# Minibinder substitutions against TsaE

The target is TsaE from Bacillota, a protein involved in making the tRNA modification threonylcarbamoyladenosine. The site comprises an exposed strand, the loop leading into it, and a neighbouring helical patch with acidic side chains.

Target sequence: MGRELGQRLIGGMVIILRGDLGAGKTSFAQGVAEGLGVSLPVTSPTFALIQLYEGRHLNLVHCDFYRLKSPQEALDIGFLEYQTARNVVLVEWGDAFRELMPGDVLTLDMIYTEAGRKIHLEQVASKYQAIIDEWVQACQSSVSTPRPR

The starting design is a 93-residue minibinder: DVERIKELIEASLKRLKKRLKREGKVKSARIRIRFRSKDGSGSASADLRIPARYLSDDAIVQARIEVYIDEVERILSQNPDVDPEVDAELVER

Folding the sequences together gives this model.
Amino acid sequence: MGRELGQRLIGGMVIILRGDLGAGKTSFAQGVAEGLGVSLPVTSPTFALIQLYEGRHLNLVHCDFYRLKSPQEALDIGFLEYQTARNVVLVEWGDAFRELMPGDVLTLDMIYTEAGRKIHLEQVASKYQAIIDEWVQACQSSVSTPRPR
Amino acid sequence: DVERIKELIEASLKRLKKRLKREGKVKSARIRIRFRSKDGSGSASADLRIPARYLSDDAIVQARIEVYIDEVERILSQNPDVDPEVDAELVER
């Protein structure tokens, strides 16, 4: 799933990975890195670090906000500087810090079930809809979009 | 060597702290380690930022260096064919 998404991402996209420990967020990030052409293994960063990996055409910026206590701490580590057209930004545990994210941020809710890993998207900006549709087709339904209440 | 990297970081931060008093618009110190594969096929970097207001608090600085060094060690152990390069600077943003 992550590799297929990484192959389709465009610069400037910011993605929040949400889900409990063990939901596969780091494994998904490794797949995204592979899709972007990153040759070095991706690891889960600490709260004080932002990791940048050079891909084929875009960089992967990987952050983990789990231990951050306020939006000011994310500003202090320079998070906003990484939101550029050359980067795709992947943020684990970023949901509490949405005020620092662009309005078109993608939120991926990662759920581990008996049948396997499942990803649900909360909201997809119209400019990313074609990318998401192609990704869903490539993954053959392991990914879901927002459902009606 | 992780211990040598830690010593370089500590020395670099000492130099940056002395410069901080001369540069009134500084927001943070940034430590960057770039990991370049020996065959030239790839690179990555990991950044540590310490806000200027914390640079005089040795306990905070040391704690953040220790977390950062643990991560650097993990990256190096998983990537034996990379060369680390340390860079440190004061950042106005």
């Amino acid at each position: 799933m992550g590799r297929e998404l990484g192959q389709r991402l465009i610069g400037g996209m910011v993605i929040i990975l949400r889900g409990d420990l063990g939901a596969g967020k780091t494994s998904f990030a490794q797949g995204v890195a592979e899709g972007l052409g990153v040759s070095l293994p991706v690891t889960s960063p600490t709260f004080a670090l932002i990791q940048l990996y050079e891909g084929r055409h875009l960089n992967l910026v990987h952050c983990d906000f789990y231990r951050l206590k306020s939006p000011q701490e994310a500003l202090d580590i320079g998070f906003l500087e990484y939101q550029t057209a050359r980067n795709v930004v992947l943020v684990e545990w970023g949901d509490a810090f949405r005020e620092l994210m662009p309005g078109d941020v993608l939120t991926l809710d990662m759920i581990y079930t008996e049948a396997g890993r499942k990803i649900h998207l909360e909201q997809v900006a119209s400019k990313y809809q074609a990318i998401i549709d192609e990704w869903v087709q490539a993954c053959q339904s392991s990914v879901s979009t927002p459902r009606p209440r | 060597d992780v211990e040598r990297i830690k010593e370089l970081i500590e020395a670099s931060l000492k130099r940056l702290k002395k410069r901080l008093k001369r540069e009134g618009k500084v927001k943070s110190a940034r430590i960057r380690i770039r990991f370049r594969s020996k065959d030239g096929s790839g690179s990555a970097s990991a950044d540590l930022r310490i806000p200027a207001r914390y640079l005089s608090d040795d306990a905070i600085v040391q704690a953040r260096i220790e977390v950062y060094i643990d991560e650097v060690e993990r990256i190096l152990s998983q990537n034996p064919d990379v060369d680390p390069e340390v860079d440190a600077e004061l950042v106005e943003r």

The binder's second strand pairs with the target strand through backbone hydrogen bonds to Ile50, Leu52 and Glu54, while its second helix lies against the target loop around Thr43 and Leu49. All structures and effects described here are computed, and none is confirmed by experiment.

## Glu7 to Ala

Changing binder Glu7 to Ala leaves predicted affinity about the same. The position is in the first helix, and neither side chain makes a lasting contact with the target. The starting design remains the best design so far.

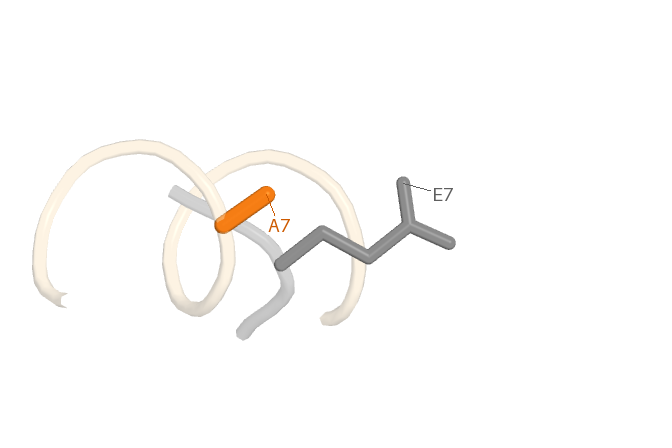
Binder Glu7 to Ala, with the old side chain in gray and the new in orange; target residues, blue in close-ups, are too distant to appear. Throughout, dashed lines are the polar contacts of just the one model drawn; the discussion ignores those that don't recur across predictions.

## Ser43 to Asn and Arg93 to Ser

Together, binder Ser43 to Asn and Arg93 to Ser make no appreciable predicted difference and are not kept. Position 43, in the second strand, retains its backbone hydrogen bond with target Glu54, though packing replaces a further hydrogen bond to that residue. At the binder's C terminus, serine gives up the arginine's contact with target Glu81.

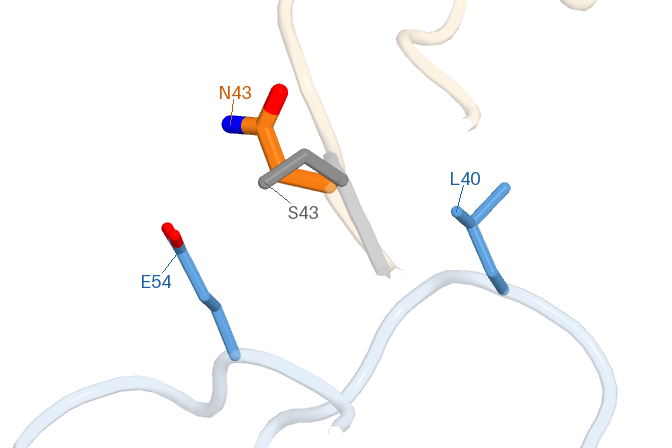
Binder Ser43 to Asn, beside target Leu40 and Glu54.

## Ser45 to Phe and Arg74 to Ser

Predicted affinity holds level with binder Ser45 to Phe and Arg74 to Ser, so neither is carried forward. The phenylalanine preserves strand pairing with target Leu52 and lays its ring against Leu52 and Glu54. In the binder's second helix, Ser74 loses the arginine's hydrogen bond to the backbone of target Ser44. The changes may offset each other, or both may matter little.

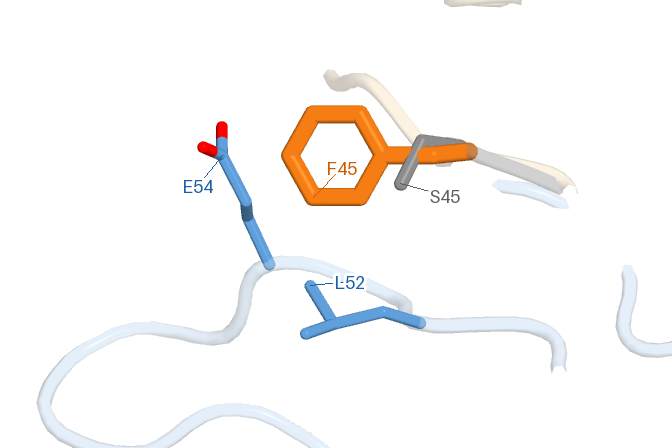
Binder Ser45 to Phe, with target Leu52 and Glu54.

## Glu71 to Gln

Binder Glu71 to Gln is expected to help. From the second helix, the glutamate hydrogen bonds to target Thr43 and Gln51 and rests against Leu49. Glutamine keeps these contacts, adds a hydrogen bond to the backbone of target Ser44, and touches Thr46. Its amide can donate as well as accept hydrogen bonds, which probably suits this uncharged loop better than a carboxylate does. This becomes the best design so far.

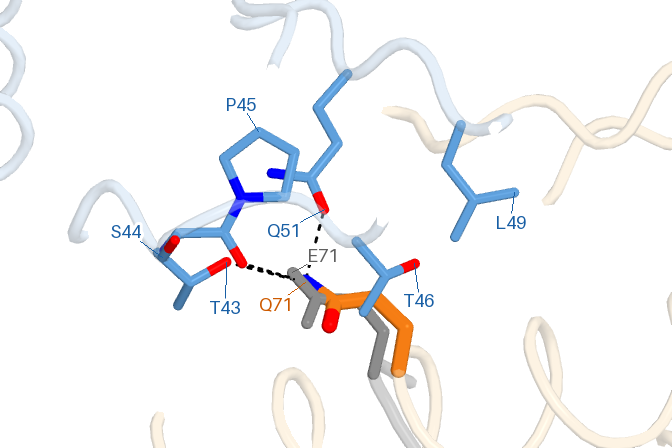
Binder Glu71 to Gln, among target Thr43, Ser44, Thr46, Leu49 and Gln51.

## Val67 to Gln

Binder Val67 to Gln is expected to be neutral and is set aside. The valine, in the second helix, only grazes target Thr46 and Phe47. Glutamine is longer and polar, yet it merely brushes Phe47 and finds no steady hydrogen bond to the target.

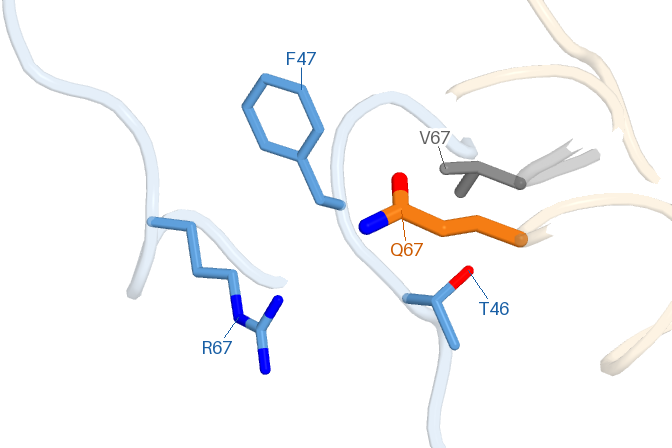
Binder Val67 to Gln, near target Thr46, Phe47 and Arg67.

## Asp47 to Glu

Lengthening binder Asp47 to Glu brings neither a predicted gain nor a loss. Either acid in this second-strand position pairs with the backbone of target Ile50 and hydrogen bonds to Tyr82. Glutamate also leans against the tyrosine, to no evident benefit, and Asp47 stays.

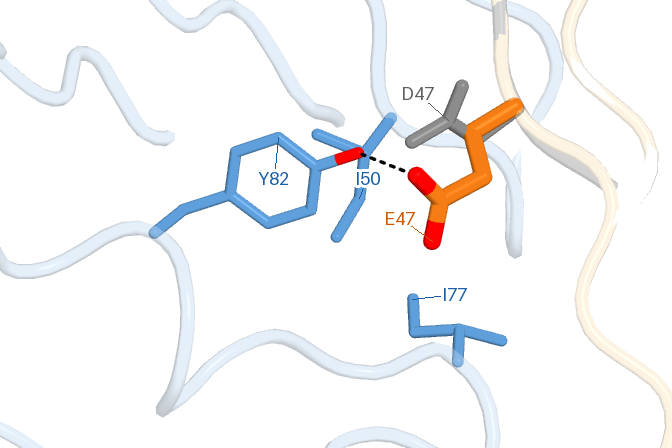
Binder Asp47 to Glu, with target Ile50, Ile77 and Tyr82.

## Ser43 to Asn and Leu48 to Arg

Combining binder Ser43 to Asn with Leu48 to Arg gives a large predicted loss, and the pair is dropped. Beforehand, these second-strand residues contact target Glu54 and Leu49, respectively. Afterwards, the binder cannot be placed reliably, so its contacts are unknown. Asn43 is tolerated in an earlier design, which makes a charge beside the hydrophobic target Leu49 the likelier cause, although Arg48 is not tested alone.

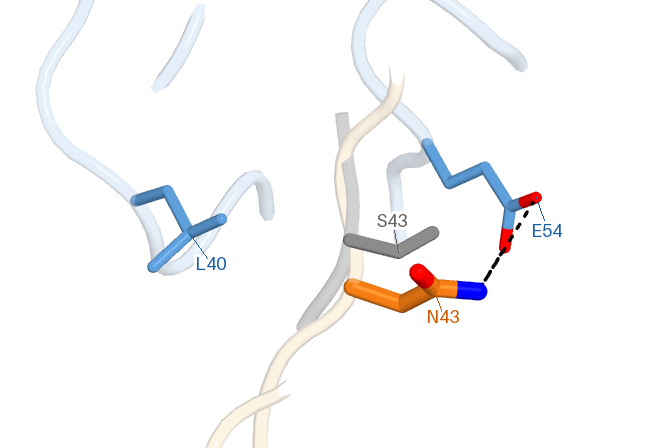
Binder Ser43 to Asn, shown with target Leu40 and Glu54.

## Pro51 to Phe and Gln71 to Asn

With binder Pro51 to Phe and Gln71 to Asn, predicted affinity decreases, and neither is kept. In the best design so far, Pro51 in the second strand sits against target Asp76, and Gln71 hydrogen bonds to target Thr43, Ser44 and Gln51. The new complex is too uncertain to interpret. The shorter asparagine may fall short of its partners, or the bulky ring may fit poorly where proline sits; the two effects cannot be separated.

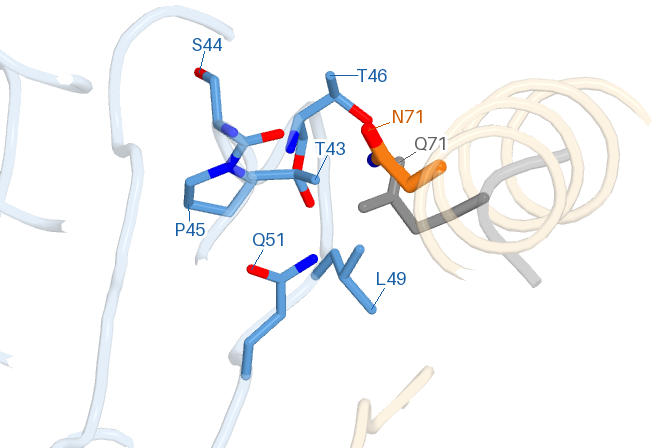
Binder Gln71 to Asn, among target Thr43, Ser44, Thr46, Leu49 and Gln51.

## Ala44 to Met

Binder Ala44 to Met produces a large predicted gain. From the second strand, alanine reaches only target Tyr53, whereas methionine also meets Leu40 and Gln51. Its long, flexible, nonpolar side chain plausibly covers surface that a methyl group leaves open. In the second helix, binder Ile75 now touches target Thr43, and binder Gln78 hydrogen bonds to the same residue. Met44 joins Gln71 in the best design so far.

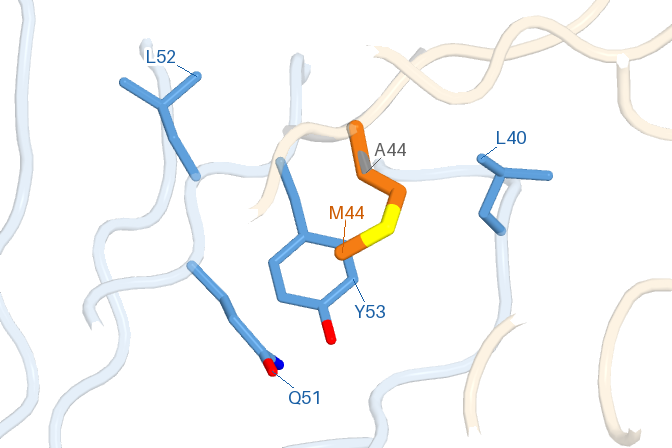
Binder Ala44 to Met, with target Leu40, Gln51, Leu52 and Tyr53.

## Tyr68 to Lys

Binder Tyr68 to Lys is expected to hurt badly and is discarded. The tyrosine projects from the second helix onto target Leu49, while lysine finds no stable partner on the target. The disturbance spreads: binder Leu48 leaves target Leu49, and binder Asp47 and Gln71 lose their hydrogen bonds to the backbones of target Ile50 and Ser44. New packing between binder Gln78 and target Thr43 does not compensate. The aromatic ring seems to help seat both helix and strand.

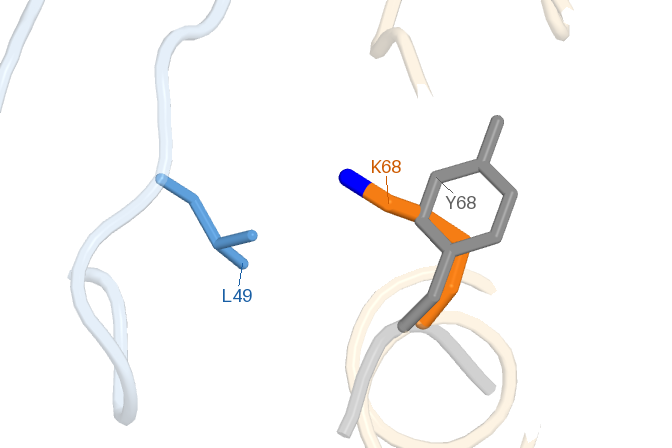
Binder Tyr68 to Lys, beside target Leu49.

## Met44 to Glu and Ile75 to Phe

When binder Met44 to Glu accompanies Ile75 to Phe, predicted affinity decreases sharply, so both are dropped. Met44 lies against target Leu40, Gln51 and Tyr53, and Ile75 against target Thr43, but no trustworthy arrangement emerges for their replacements. Burying a carboxylate on a largely nonpolar patch could be costly, and phenylalanine could crowd the loop. Either or both may be responsible.

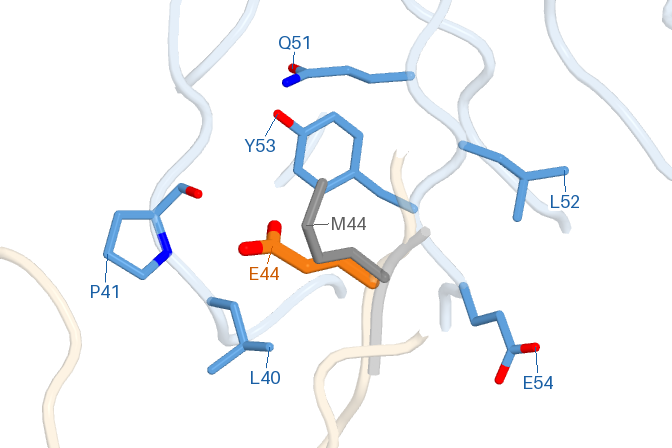
Binder Met44 to Glu, with target residues including Leu40, Gln51 and Tyr53.

## Arg49 to Leu

Changing binder Arg49 to Leu causes a large predicted loss. The arginine extends from the second strand to touch target Ile77 and form a salt bridge with Glu81. Leucine retains only the Ile77 contact, and binder Ile75 and Gln78 also disengage from target Thr43. A purely nonpolar side chain may be a poor match for the acidic patch, though the distant losses could contribute. Arg49 is retained.

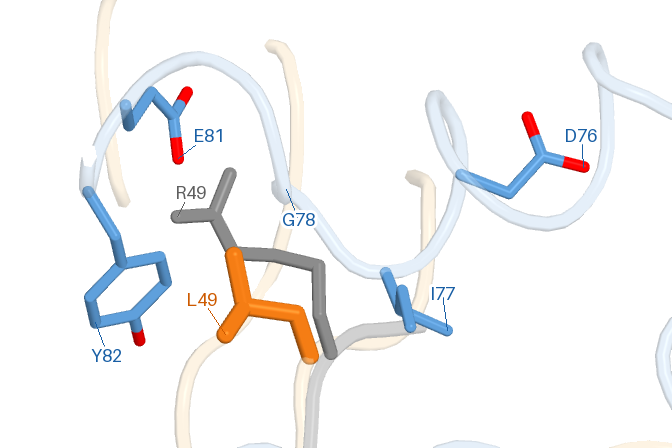
Binder Arg49 to Leu, facing target Asp76, Ile77, Gly78, Glu81 and Tyr82.

## Leu48 to Phe

Binder Leu48 to Phe leaves predicted affinity essentially unchanged and is not adopted. The ring meets target Leu49 just as leucine does, while binder Gln71 loses its packing against target Gln51. This strand position appears to have room for a larger hydrophobic group without profiting from it.

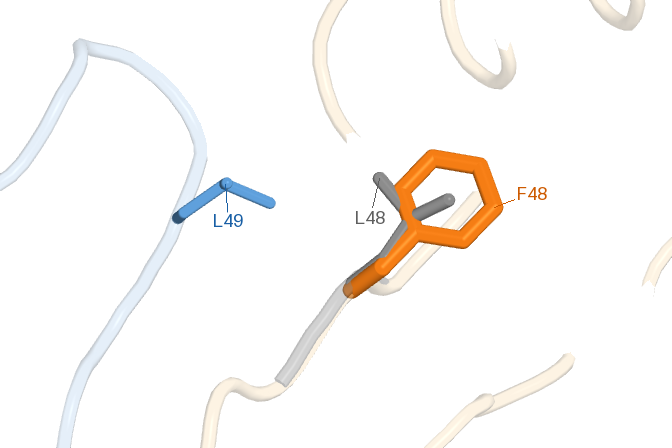
Binder Leu48 to Phe, next to target Leu49.

## Ser43 to Ala and Ala46 to Leu

With binder Ser43 to Ala and Ala46 to Leu, both in the second strand, predicted affinity increases. Position 43 keeps the same backbone hydrogen bond and packing with target Glu54. At position 46, alanine only skims target Ile50 and Gln51, whereas leucine settles against Leu49 and Gln51. Binder Met44 and Gln71 meanwhile stop packing against target Gln51. The contacts suggest that leucine fills space at the interface, but neither substitution is tested alone. Both enter the best design so far.

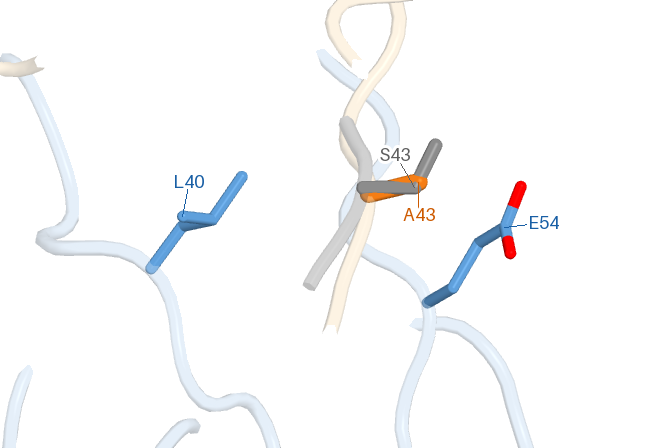
Binder Ser43 to Ala, beside target Leu40 and Glu54.

## Arg49 to Gln

Binder Arg49 to Gln has little predicted effect and is not carried forward. In the best design so far, the arginine touches target Ile77 but no longer shows its salt bridge. Glutamine keeps that contact and hydrogen bonds to target Glu81, which also gains a salt bridge with binder Lys27 and loses contact with binder Arg93. Set against the leucine result in an earlier background, this suggests that polarity matters more at position 49 than positive charge.

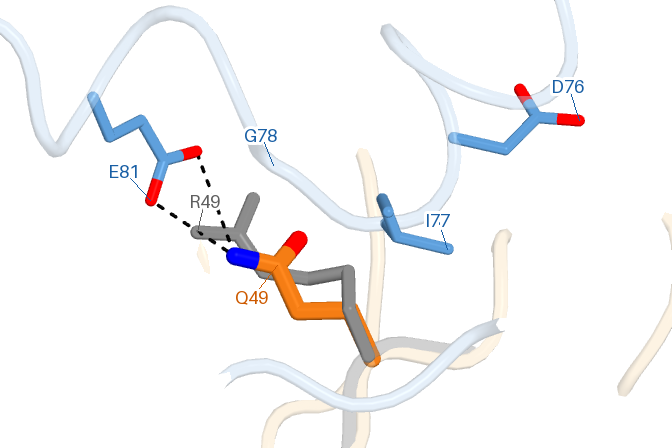
Binder Arg49 to Gln, facing target Asp76, Ile77, Gly78 and Glu81.

## Ser12 to Asp and Glu85 to Thr

Binder Ser12 to Asp and Glu85 to Thr are together expected neither to help nor to hurt, and are not kept. They lie in the first helix and third strand, and neither engages the target consistently before or after substitution.

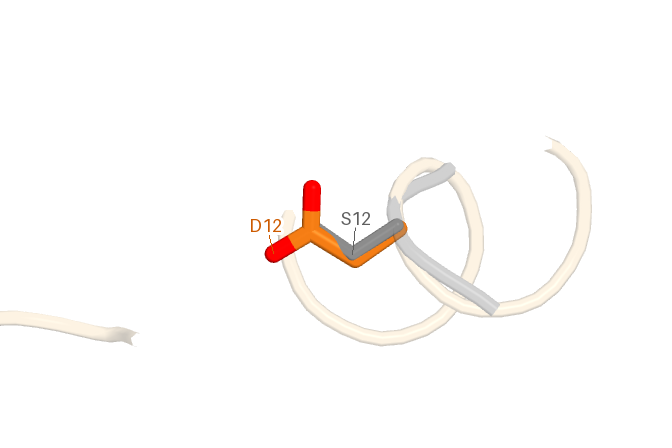
Binder Ser12 to Asp, with no target residue near enough to show.

## The resulting design

The best design overall carries Ser43 to Ala, Ala44 to Met, Ala46 to Leu and Glu71 to Gln. It shows a large predicted gain over the start, and its interface is modelled with confidence.

Final sequence: DVERIKELIEASLKRLKKRLKREGKVKSARIRIRFRSKDGSGAMSLDLRIPARYLSDDAIVQARIEVYIDQVERILSQNPDVDPEVDAELVER

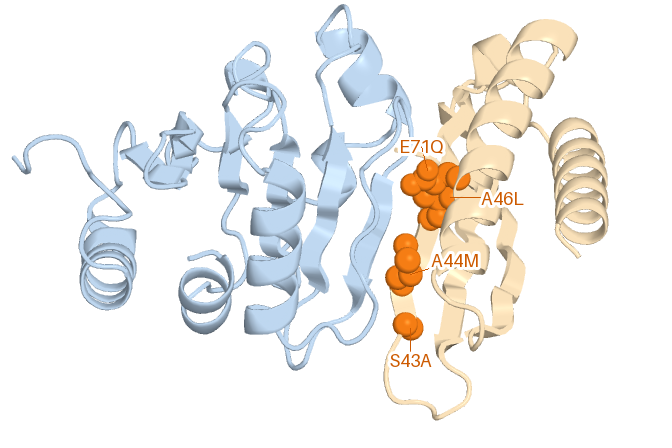
The whole final complex, with the target in pale blue, the binder in pale orange and side chains that differ from the start as orange spheres.

## What TsaE wants from a binder

The predictions favor a binder strand whose positions 43, 45 and 47 pair with the backbone of target Glu54, Leu52 and Ile50. These positions tolerate some side-chain variation. Between them, larger nonpolar residues are favored: methionine at 44 against target Leu40 and Tyr53, and probably leucine at 46, which is tested only alongside Ala43.

Around target Leu49, the favored binder has tyrosine at 68 and a hydrophobe, leucine or phenylalanine, at 48. Glutamine at 71 suits the hydrogen-bonding groups of the target loop. Toward target Ile77 and Glu81, binder position 49 does best with a long polar side chain such as arginine or glutamine.

The predictions argue against lysine at 68 and leucine at 49. With less certainty, because the evidence comes from paired substitutions, they also discourage charges at 44 or 48, a shorter amide at 71, and bulky rings at 51 or 75.